Engineer: The target is 2-amino-4-hydroxy-6-hydroxymethyldihydropteridine diphosphokinase from Deinococcus, and the binder is an antibody Fv.

Target: MSLALIALGGNLGDVVSSFQFALDWLDELGTIQGKSSLYRTIPVGVVDAQEDYLNAVVSLETTLVPEELLEELLNIEHARGRERFIKNGARTLDLDLLAYDDLVLNTERLTLPHPRMWERAFVLKPLGDILPDWVHPLKGQKVWEAVSGLDLEGVELEAEVW

Starting design: VH: QVQLVESGGGVVQPGRSLRLSCAASGFDFSLYGMHWVRQAPGKGLEWVAVIGLSGRNKYYTDSVKGRFTISRDNSKNTLYLQMNTLRAEDTAVYYCARYMIRYGEGKYEYLDVWGKGTTVTVSS VL: DIQMTQSPSSLSASVGDRVTITCRASQSIDIALNWYQQKPGKAPKLLIYAADNLESGVPSRFSGSGSGTDFTLTISSLQPEDFATYYCQQTYGPGPTFGGGTKVEIK

Predicted starting complex, target first:
């Protein structure tokens, strides 16, 4: 049994329904050990009238190896497109494998932990909800320490329970 | 050297069955999904089916659902396509291809290694 | 299924010409688009993945661009060995469909 950290992201639309679709699938692949609050990420620095992003992080206890889990995450993303009927066919579900135990992989196919997770407030803030003491295997820093040093502007709690 | 070799093609009558094989070497077959892609004479590429690395997840193009079955045997490093109830429109060169997933800064999916193809001809 | 429309279906050009092939998706596919080259009698070969990433060993005269619904493959200076048919492929939806192909003939 291994513990995987998975980030969920999506645009507006029926994003919470998309996240629940993903959780229902993940529950067949193992046991969800933690589910963060839901956060809204507001565009910073302008640009255009982009829709706000919703983010959450879950931890999944699983027997799947990292490559198989990654394939399942992609299958969930693809399948959600089939179940959505939206003008223009847009998809609002992103699933990212952030970490798998303390495994460090840097191969052509797979980089773990996710190379940008430690720089992203919309990842670290929700991760801190469920695993504040988790240690990044390369940085040697705990999640709560990293969150303390981040600018959280633009990351707002949307819902504690969802 | 990463290599895929298809076999099992031939000339068959409509309604009959044929089983294609794709032998993989030079890489850990059990860690990759696999696709079948076909090309009718003088036509473009048409995706046929995909199978996940464990064999659990399988998806098919609509025109072959219920007639074709993709499968794999990871202990033999071999991908299969069982083609039942063949029709004239199934006439094509059939390629197996390795499903590459690169995960890091982004998520990228593509078919990076292709076999040479095996020809299936369905005619009266 | 997401339909991919390539244009033109064929073209003729001289060695040294700049060639542009377009691919349009029936819905937004973000950057989930690949380009393949197929020479007569041979299997397809990956050129570009995820809209603009050149596969290892592919000459730098090939480039890709685009996002959303409109994508372009460009050959900056056509060479004799570039005579082939080019296919785009989307990987956004569950059925990774191909475009109809663009045959490039050297004058």
């Amino acid at each position: 049994m291994s513990l995987a950290l998975i980030a969920l992201g999506g645009n507006l639309g029926d994003v919470v329904s998309s996240f629940q679709f993903a959780l229902d699938w993940l529950d067949e692949l193992g046991t969800i050990q933690g589910k963060s609050s839901l956060y809204r990420t507001i565009p910073v620095g302008v640009v255009d009238a982009q829709e706000d992003y919703l983010n959450a992080v879950v931890s999944l206890e699983t027997t799947l190896v990292p490559e198989e889990l990654l394939e399942e995450l992609l299958n969930i993303e693809h399948a959600r497109g089939r179940e959505r009927f939206i003008k223009n066919g847009a998809r609002t579900l992103d699933l990212d494998l952030l970490a798998y135990d303390d495994l460090v992989l840097n191969t052509e196919r797979l980089t773990l932990p996710h190379p940008r997770m430690w720089e992203r407030a919309f990842v670290l803030k929700p991760l801190g909800d469920i695993l504040p003491d988790w240690v990044h295997p390369l940085k040697g820093q705990k999640v709560w320490e990293a969150v303390s040093g981040l600018d959280l502007e633009g990351v707002e709690l949307e819902a504690e329970v969802w | 050297q990463v290599q895929l070799v298809e076999s099992g093609g031939g000339v068959v009558q409509p309604g009959r069955s044929l089983r294609l094989s794709c032998a993989a070497s030079g890489f850990d077959f059990s860690l990759y999904g696999m696709h079948w892609v076909r090309q009718a004479p003088g036509k473009g590429l048409e995706w046929v089916a995909v199978i996940g690395l464990s064999g659990r997840n399988k998806y098919y193009t609509d025109s072959v659902k219920g007639r074709f079955t993709i499968s794999r045997d990871n202990s033999k490093n071999t991908l299969y396509l069982q083609m039942n109830t063949l029709r004239a429109e199934d006439t094509a060169v059939y390629y197996c291809a390795r499903y590459m997933i690169r995960y890091g800064e982004g998520k990228y999916e593509y078919l990076d290694v292709w076999g040479k193809g095996t020809t299936v001809t369905v005619s009266s | 299924d997401i339909q991919m429309t390539q244009s033109p279906s064929s073209l003729s050009a001289s060695v040294g010409d700049r060639v542009t092939i377009t691919c349009r998706a029936s819905q937004s596919i973000d950057i989930a688009l690949n380009w393949y080259q197929q020479k007569p009698g041979k299997a397809p070969k990956l050129l570009i993945y995820a809209a603009d990433n050149l596969e290892s060993g592919v000459p730098s005269r090939f480039s890709g661009s685009g996002s959303g619904t409109d994508f372009t493959l460009t050959i900056s200076s056509l060479q004799p060995e570039d005579f082939a048919t080019y296919y785009c492929q989307q990987t956004y939806g569950p059925g990774p469909t191909f475009g109809g192909g663009t045959k490039v003939e050297i004058k």

How does the binder sit?

Analyst: All structures and outcomes here are computed predictions, untested by experiment. Numbering runs sequentially along each chain; binder residues are marked heavy or light, and the rest are the target's.

In CDR-H3, heavy I101 and heavy Y103 lie against a leucine-rich patch around L70, heavy K107 pairs with E77 and D96, and heavy E109 meets H78. CDR-H2 faces an acidic helix bearing E67, E68, E71 and E72. CDR-H1 touches loop residue R109, and CDR-L3 reaches R82.

Engineer: Is this binder improved by heavy Y103→T?

Analyst: The tyrosine touches L70, D96, L97, L110 and H114, and hydrogen-bonds to the L97 backbone. Replacing it appears to bring no gain; predicted binding is about the same. Threonine keeps L70, L110 and hydrogen bonds to the R109 and T111 backbones, suggesting the ring is dispensable. The starting design remains the current lead.

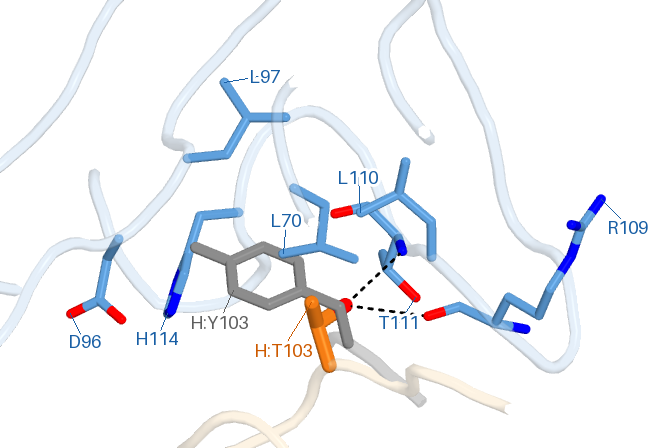
Heavy Y103→T, with the old side chain gray, the new one orange, and target residues including L70, L97 and L110 blue. Throughout, dashed lines are the polar contacts of just the one model drawn; the discussion ignores those that don't recur across predictions.

Engineer: Does heavy L53→Y / light P94→H weaken binding?

Analyst: Heavy L53, in CDR-H2, rests against E67, E68 and E71, and light P94, in CDR-L3, against R82. The pair does weaken predicted binding. Tyrosine trades E67 for E72, where it hydrogen-bonds, while histidine leaves R82 to bond with the H78 and A79 backbones. The new bonds apparently don't compensate, though either replacement could be responsible.

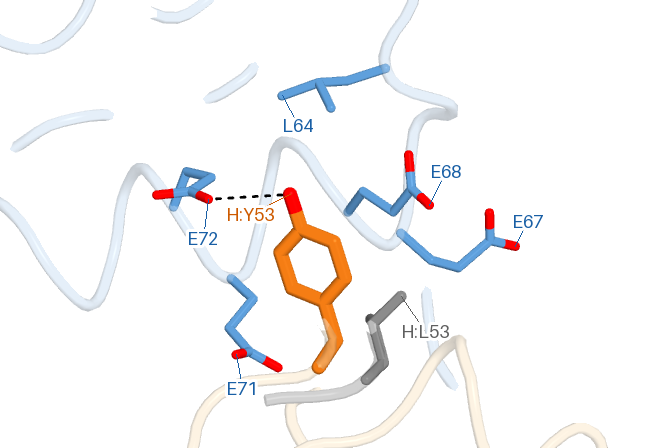
Heavy L53→Y beside target E67, E68, E71 and E72.

Engineer: Describe the change in predicted affinity resulting from heavy E109→S.

Analyst: The glutamate lies against L74 and hydrogen-bonds to H78, both helical residues. Predicted affinity falls sharply. This candidate cannot be placed reliably, so its contacts are unknown; serine may be too short to reach H78.

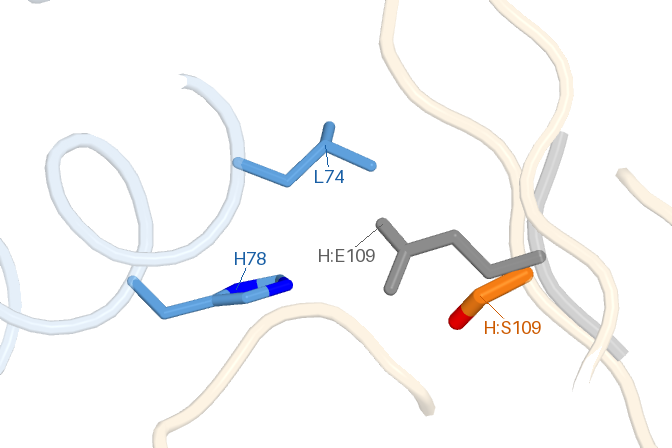
Heavy E109→S, laid onto the earlier design's pose, with target L74 and H78.

Engineer: Rank heavy I101→L / light P94→E against the current lead: which should bind more strongly?

Analyst: Heavy I101 touches L70 and L74, and light P94 touches R82. Neither design wins; they look equivalent in the predictions. Leucine keeps the same hydrophobic partners. Glutamate touches H78 and A79 and forms a salt bridge with R82, yet the pair brings no net gain and is dropped.

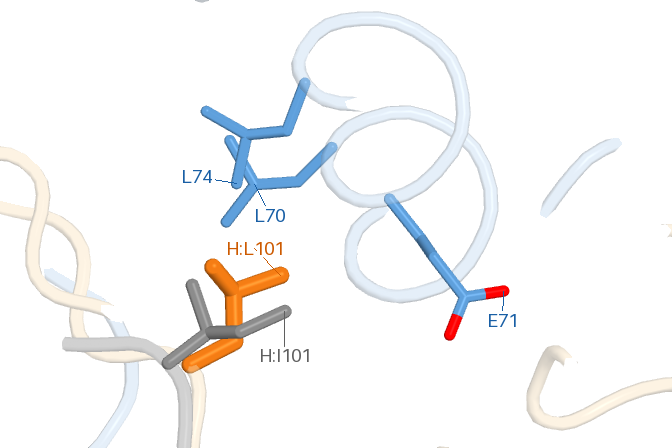
Heavy I101→L beside target L70, E71 and L74.

Engineer: Should heavy Y32→Q / light G93→N be considered a downgrade?

Analyst: Heavy Y32, in CDR-H1, leans on R109, while light G93, in CDR-L3, grazes H78. Yes, a large predicted downgrade, with no dependable pose. Losing an aromatic ring beside arginine could hurt, as could losing glycine's flexibility, but this candidate cannot separate them.

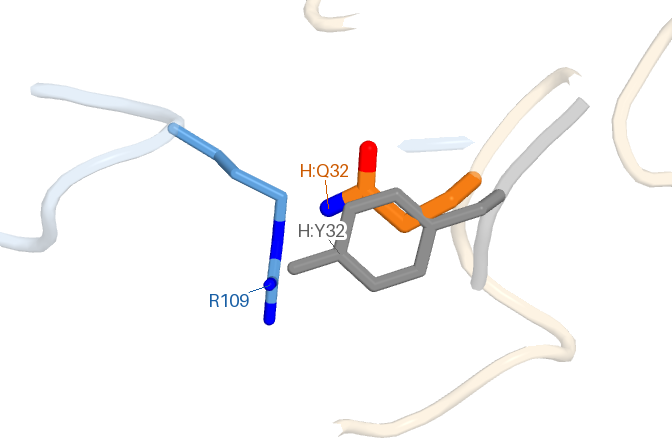
Heavy Y32→Q beside target R109.

Engineer: Is the effect of light Y92→F on affinity positive, negative, or null?

Analyst: This CDR-L3 tyrosine only brushes H78 and A90. The predicted effect is positive, and the candidate becomes the current lead. Phenylalanine settles against G81. Shedding the hydroxyl may let the ring sit closer without burying an unpaired polar group.

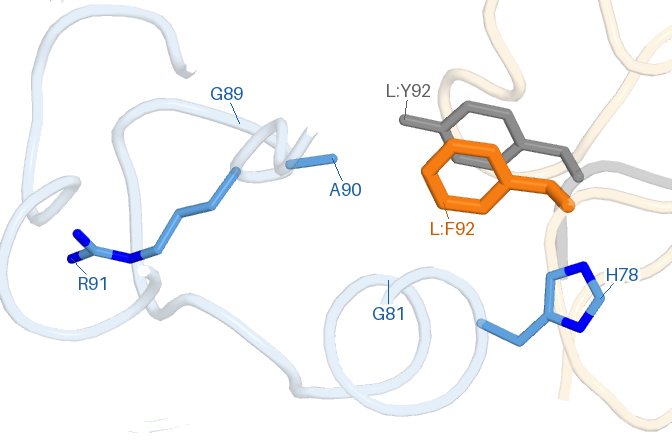
Light Y92→F near target H78, G81 and A90.

Engineer: Is that lead improved by heavy K107→I?

Analyst: Here the lysine forms salt bridges with E77, D94 and D96 and hydrogen-bonds to the L95 backbone. It appears not; predicted binding worsens greatly. Isoleucine touches only L74, and heavy E105 loses its contact with P115. The likely cost is leaving an acidic cluster without its positive partner.

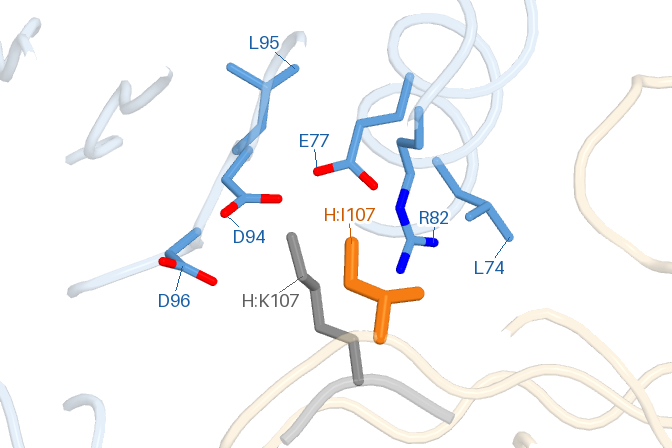
Heavy K107→I among target L74, E77, D94 and D96.

Engineer: Does light G93→T weaken binding?

Analyst: The glycine makes only glancing contact with H78. Yes, modelled binding weakens, although threonine reaches R82. Since the earlier asparagine candidate also suffered, the loop may need glycine's small size or backbone freedom.

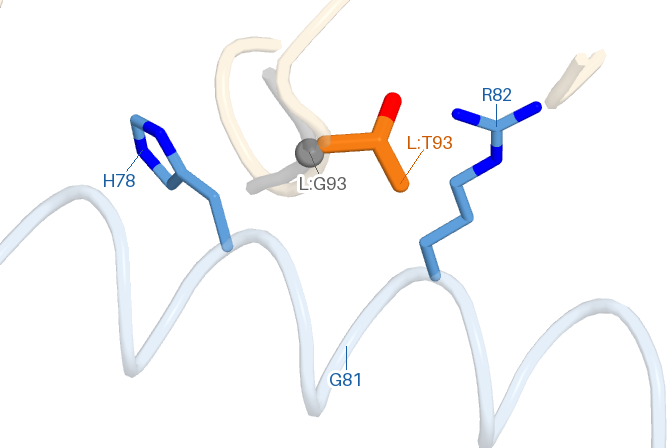
Light G93→T near target H78, G81 and R82.

Engineer: How does predicted affinity change with heavy K107→H?

Analyst: This again replaces the lysine bridging E77, D94 and D96. Predicted affinity falls steeply. Histidine touches L74 and hydrogen-bonds to E77 and the L95 backbone, but the salt bridges vanish. It is shorter and mostly neutral, so, as with isoleucine, the missing charge probably matters most.

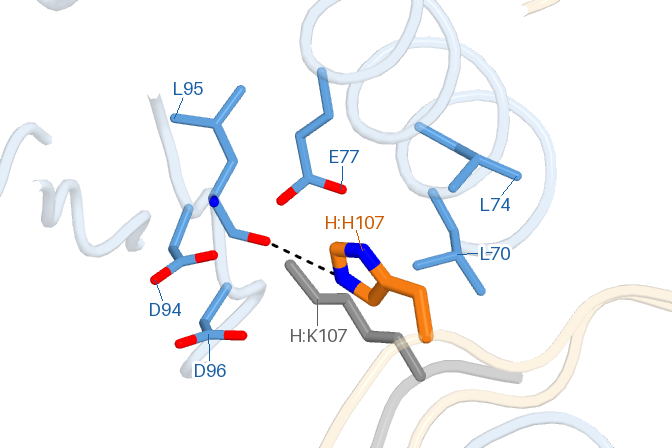
Heavy K107→H among target E77, D94, L95 and D96.

Engineer: Rank heavy E109→W against the current lead.

Analyst: The glutamate still touches L74 and bonds to H78. The current lead is predicted to bind far more strongly, and the candidate has no trustworthy pose. With both small serine and bulky tryptophan faring badly, the site seems to need something of glutamate's shape and hydrogen-bond acceptance.

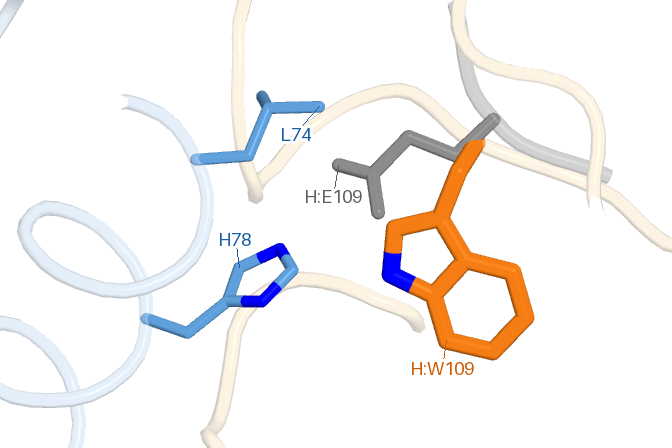
Heavy E109→W, overlaid on the earlier design's pose, with target L74 and H78.

Engineer: Would heavy Y103→W / heavy E105→S count as a downgrade?

Analyst: The tyrosine occupies the patch of L70, L97 and L110, while heavy E105, also in CDR-H3, lies against loop residues P115 and R116. Yes, a predicted downgrade. Tryptophan adds L73, L74 and L95 but loses H114, and serine scarcely reaches the loop. Wider contact is no guarantee: the larger ring may fit awkwardly, or the glutamate may be missed.

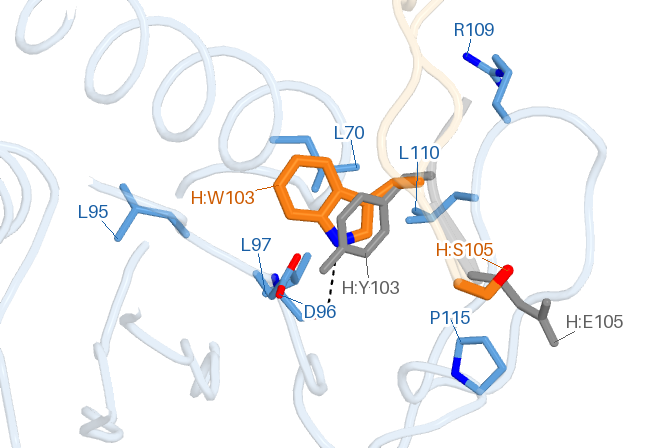
Heavy Y103→W / heavy E105→S with target L70, L95, L97, L110 and P115.

Engineer: Is the effect of heavy L53→M positive, negative, or null?

Analyst: The leucine lies along E67, E68 and E71, its backbone bonded to E71. The effect on computed affinity is positive, so methionine joins light F92 in the current lead. The contacts are unchanged and don't explain the gain; perhaps an unbranched, flexible chain fits the helix more comfortably.

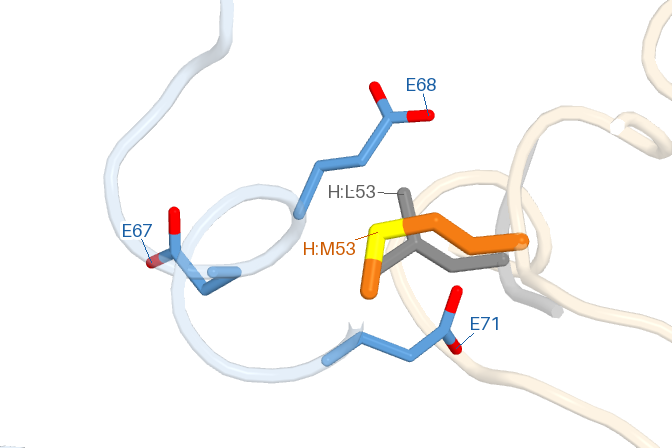
Heavy L53→M against target E67, E68 and E71.

Engineer: Is the binder improved by light P94→E alone?

Analyst: The proline now touches H78 and R82. It appears not; predicted binding holds steady, and proline stays. Glutamate again reaches A79 and forms the R82 salt bridge, while heavy G104 loses a backbone hydrogen bond to H114. The bridge may only repay the cost of stripping water from its charges.

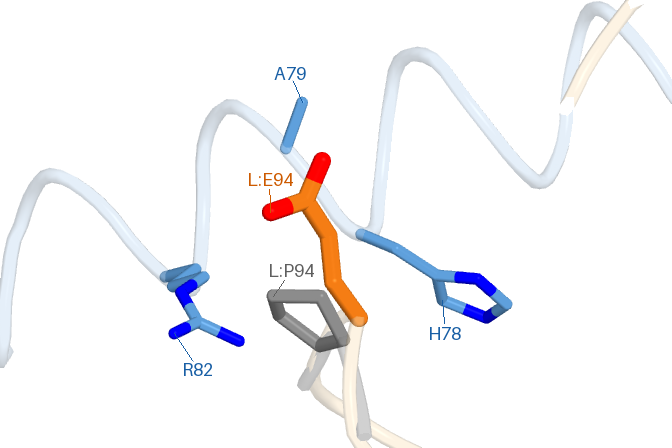
Light P94→E beside target H78, A79 and R82.

Engineer: Does heavy N57→R / heavy Y103→Q weaken binding?

Analyst: Heavy N57, in CDR-H2, hydrogen-bonds to E72. Heavy Y103 touches L70, D96, L97 and L110, and pairs backbone to backbone with R109 and T111. No, predicted binding strengthens, and both replacements enter the current lead.

Arginine forms a salt bridge with E72 and rests against W25. Glutamine keeps the leucine contacts and backbone pairing, and hydrogen-bonds to the L97 backbone. Nearby, heavy R102 gains contact with R109 and heavy M100 loses E108. A positive charge plausibly suits the acidic helix, but neither replacement is tried alone, so neither can take the credit.

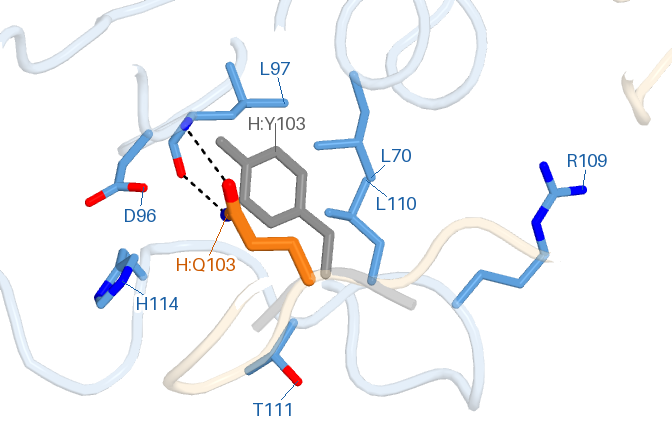
Heavy Y103→Q among target L70, L97, R109, L110 and T111.

Engineer: Which design is best overall?

Analyst: The one carrying heavy L53→M / heavy N57→R / heavy Y103→Q / light Y92→F. It is predicted to bind far better than the start, with a confidently modelled interface.

Final design: VH: QVQLVESGGGVVQPGRSLRLSCAASGFDFSLYGMHWVRQAPGKGLEWVAVIGMSGRRKYYTDSVKGRFTISRDNSKNTLYLQMNTLRAEDTAVYYCARYMIRQGEGKYEYLDVWGKGTTVTVSS VL: DIQMTQSPSSLSASVGDRVTITCRASQSIDIALNWYQQKPGKAPKLLIYAADNLESGVPSRFSGSGSGTDFTLTISSLQPEDFATYYCQQTFGPGPTFGGGTKVEIK

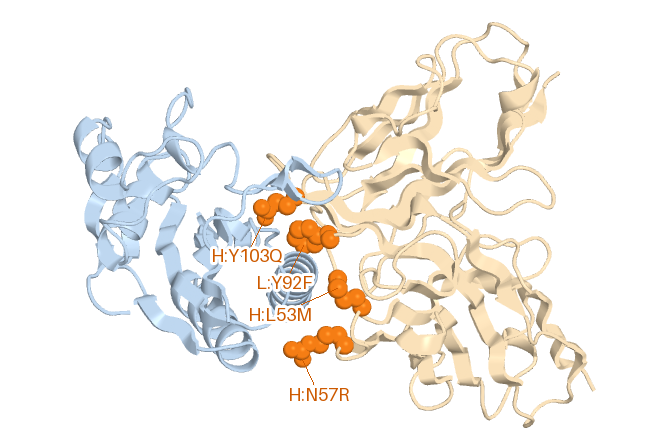
The whole final complex, target pale blue and binder pale orange, with side chains that differ from the start as orange spheres.

Engineer: What does this target want from a binder?

Analyst: The predictions favor a CDR-H3 anchored by lysine at heavy 107, facing E77 and D96, and glutamate at heavy 109, facing H78. Heavy 101 suits an aliphatic side chain against L70 and L74. Heavy 103 pairs with the target's backbone and needs no ring.

Along the acidic helix, they favor methionine at heavy 53 and, at least alongside heavy Q103, arginine at heavy 57. In CDR-L3, they favor phenylalanine at light 92 and glycine at light 93, while light 94 accepts proline or glutamate.

They argue against removing the charge at heavy 107 or heavy 109, or enlarging light 93. Heavy Q32, heavy Y53, heavy W103, heavy S105 and light H94 are suspect, though each loses only as part of a pair.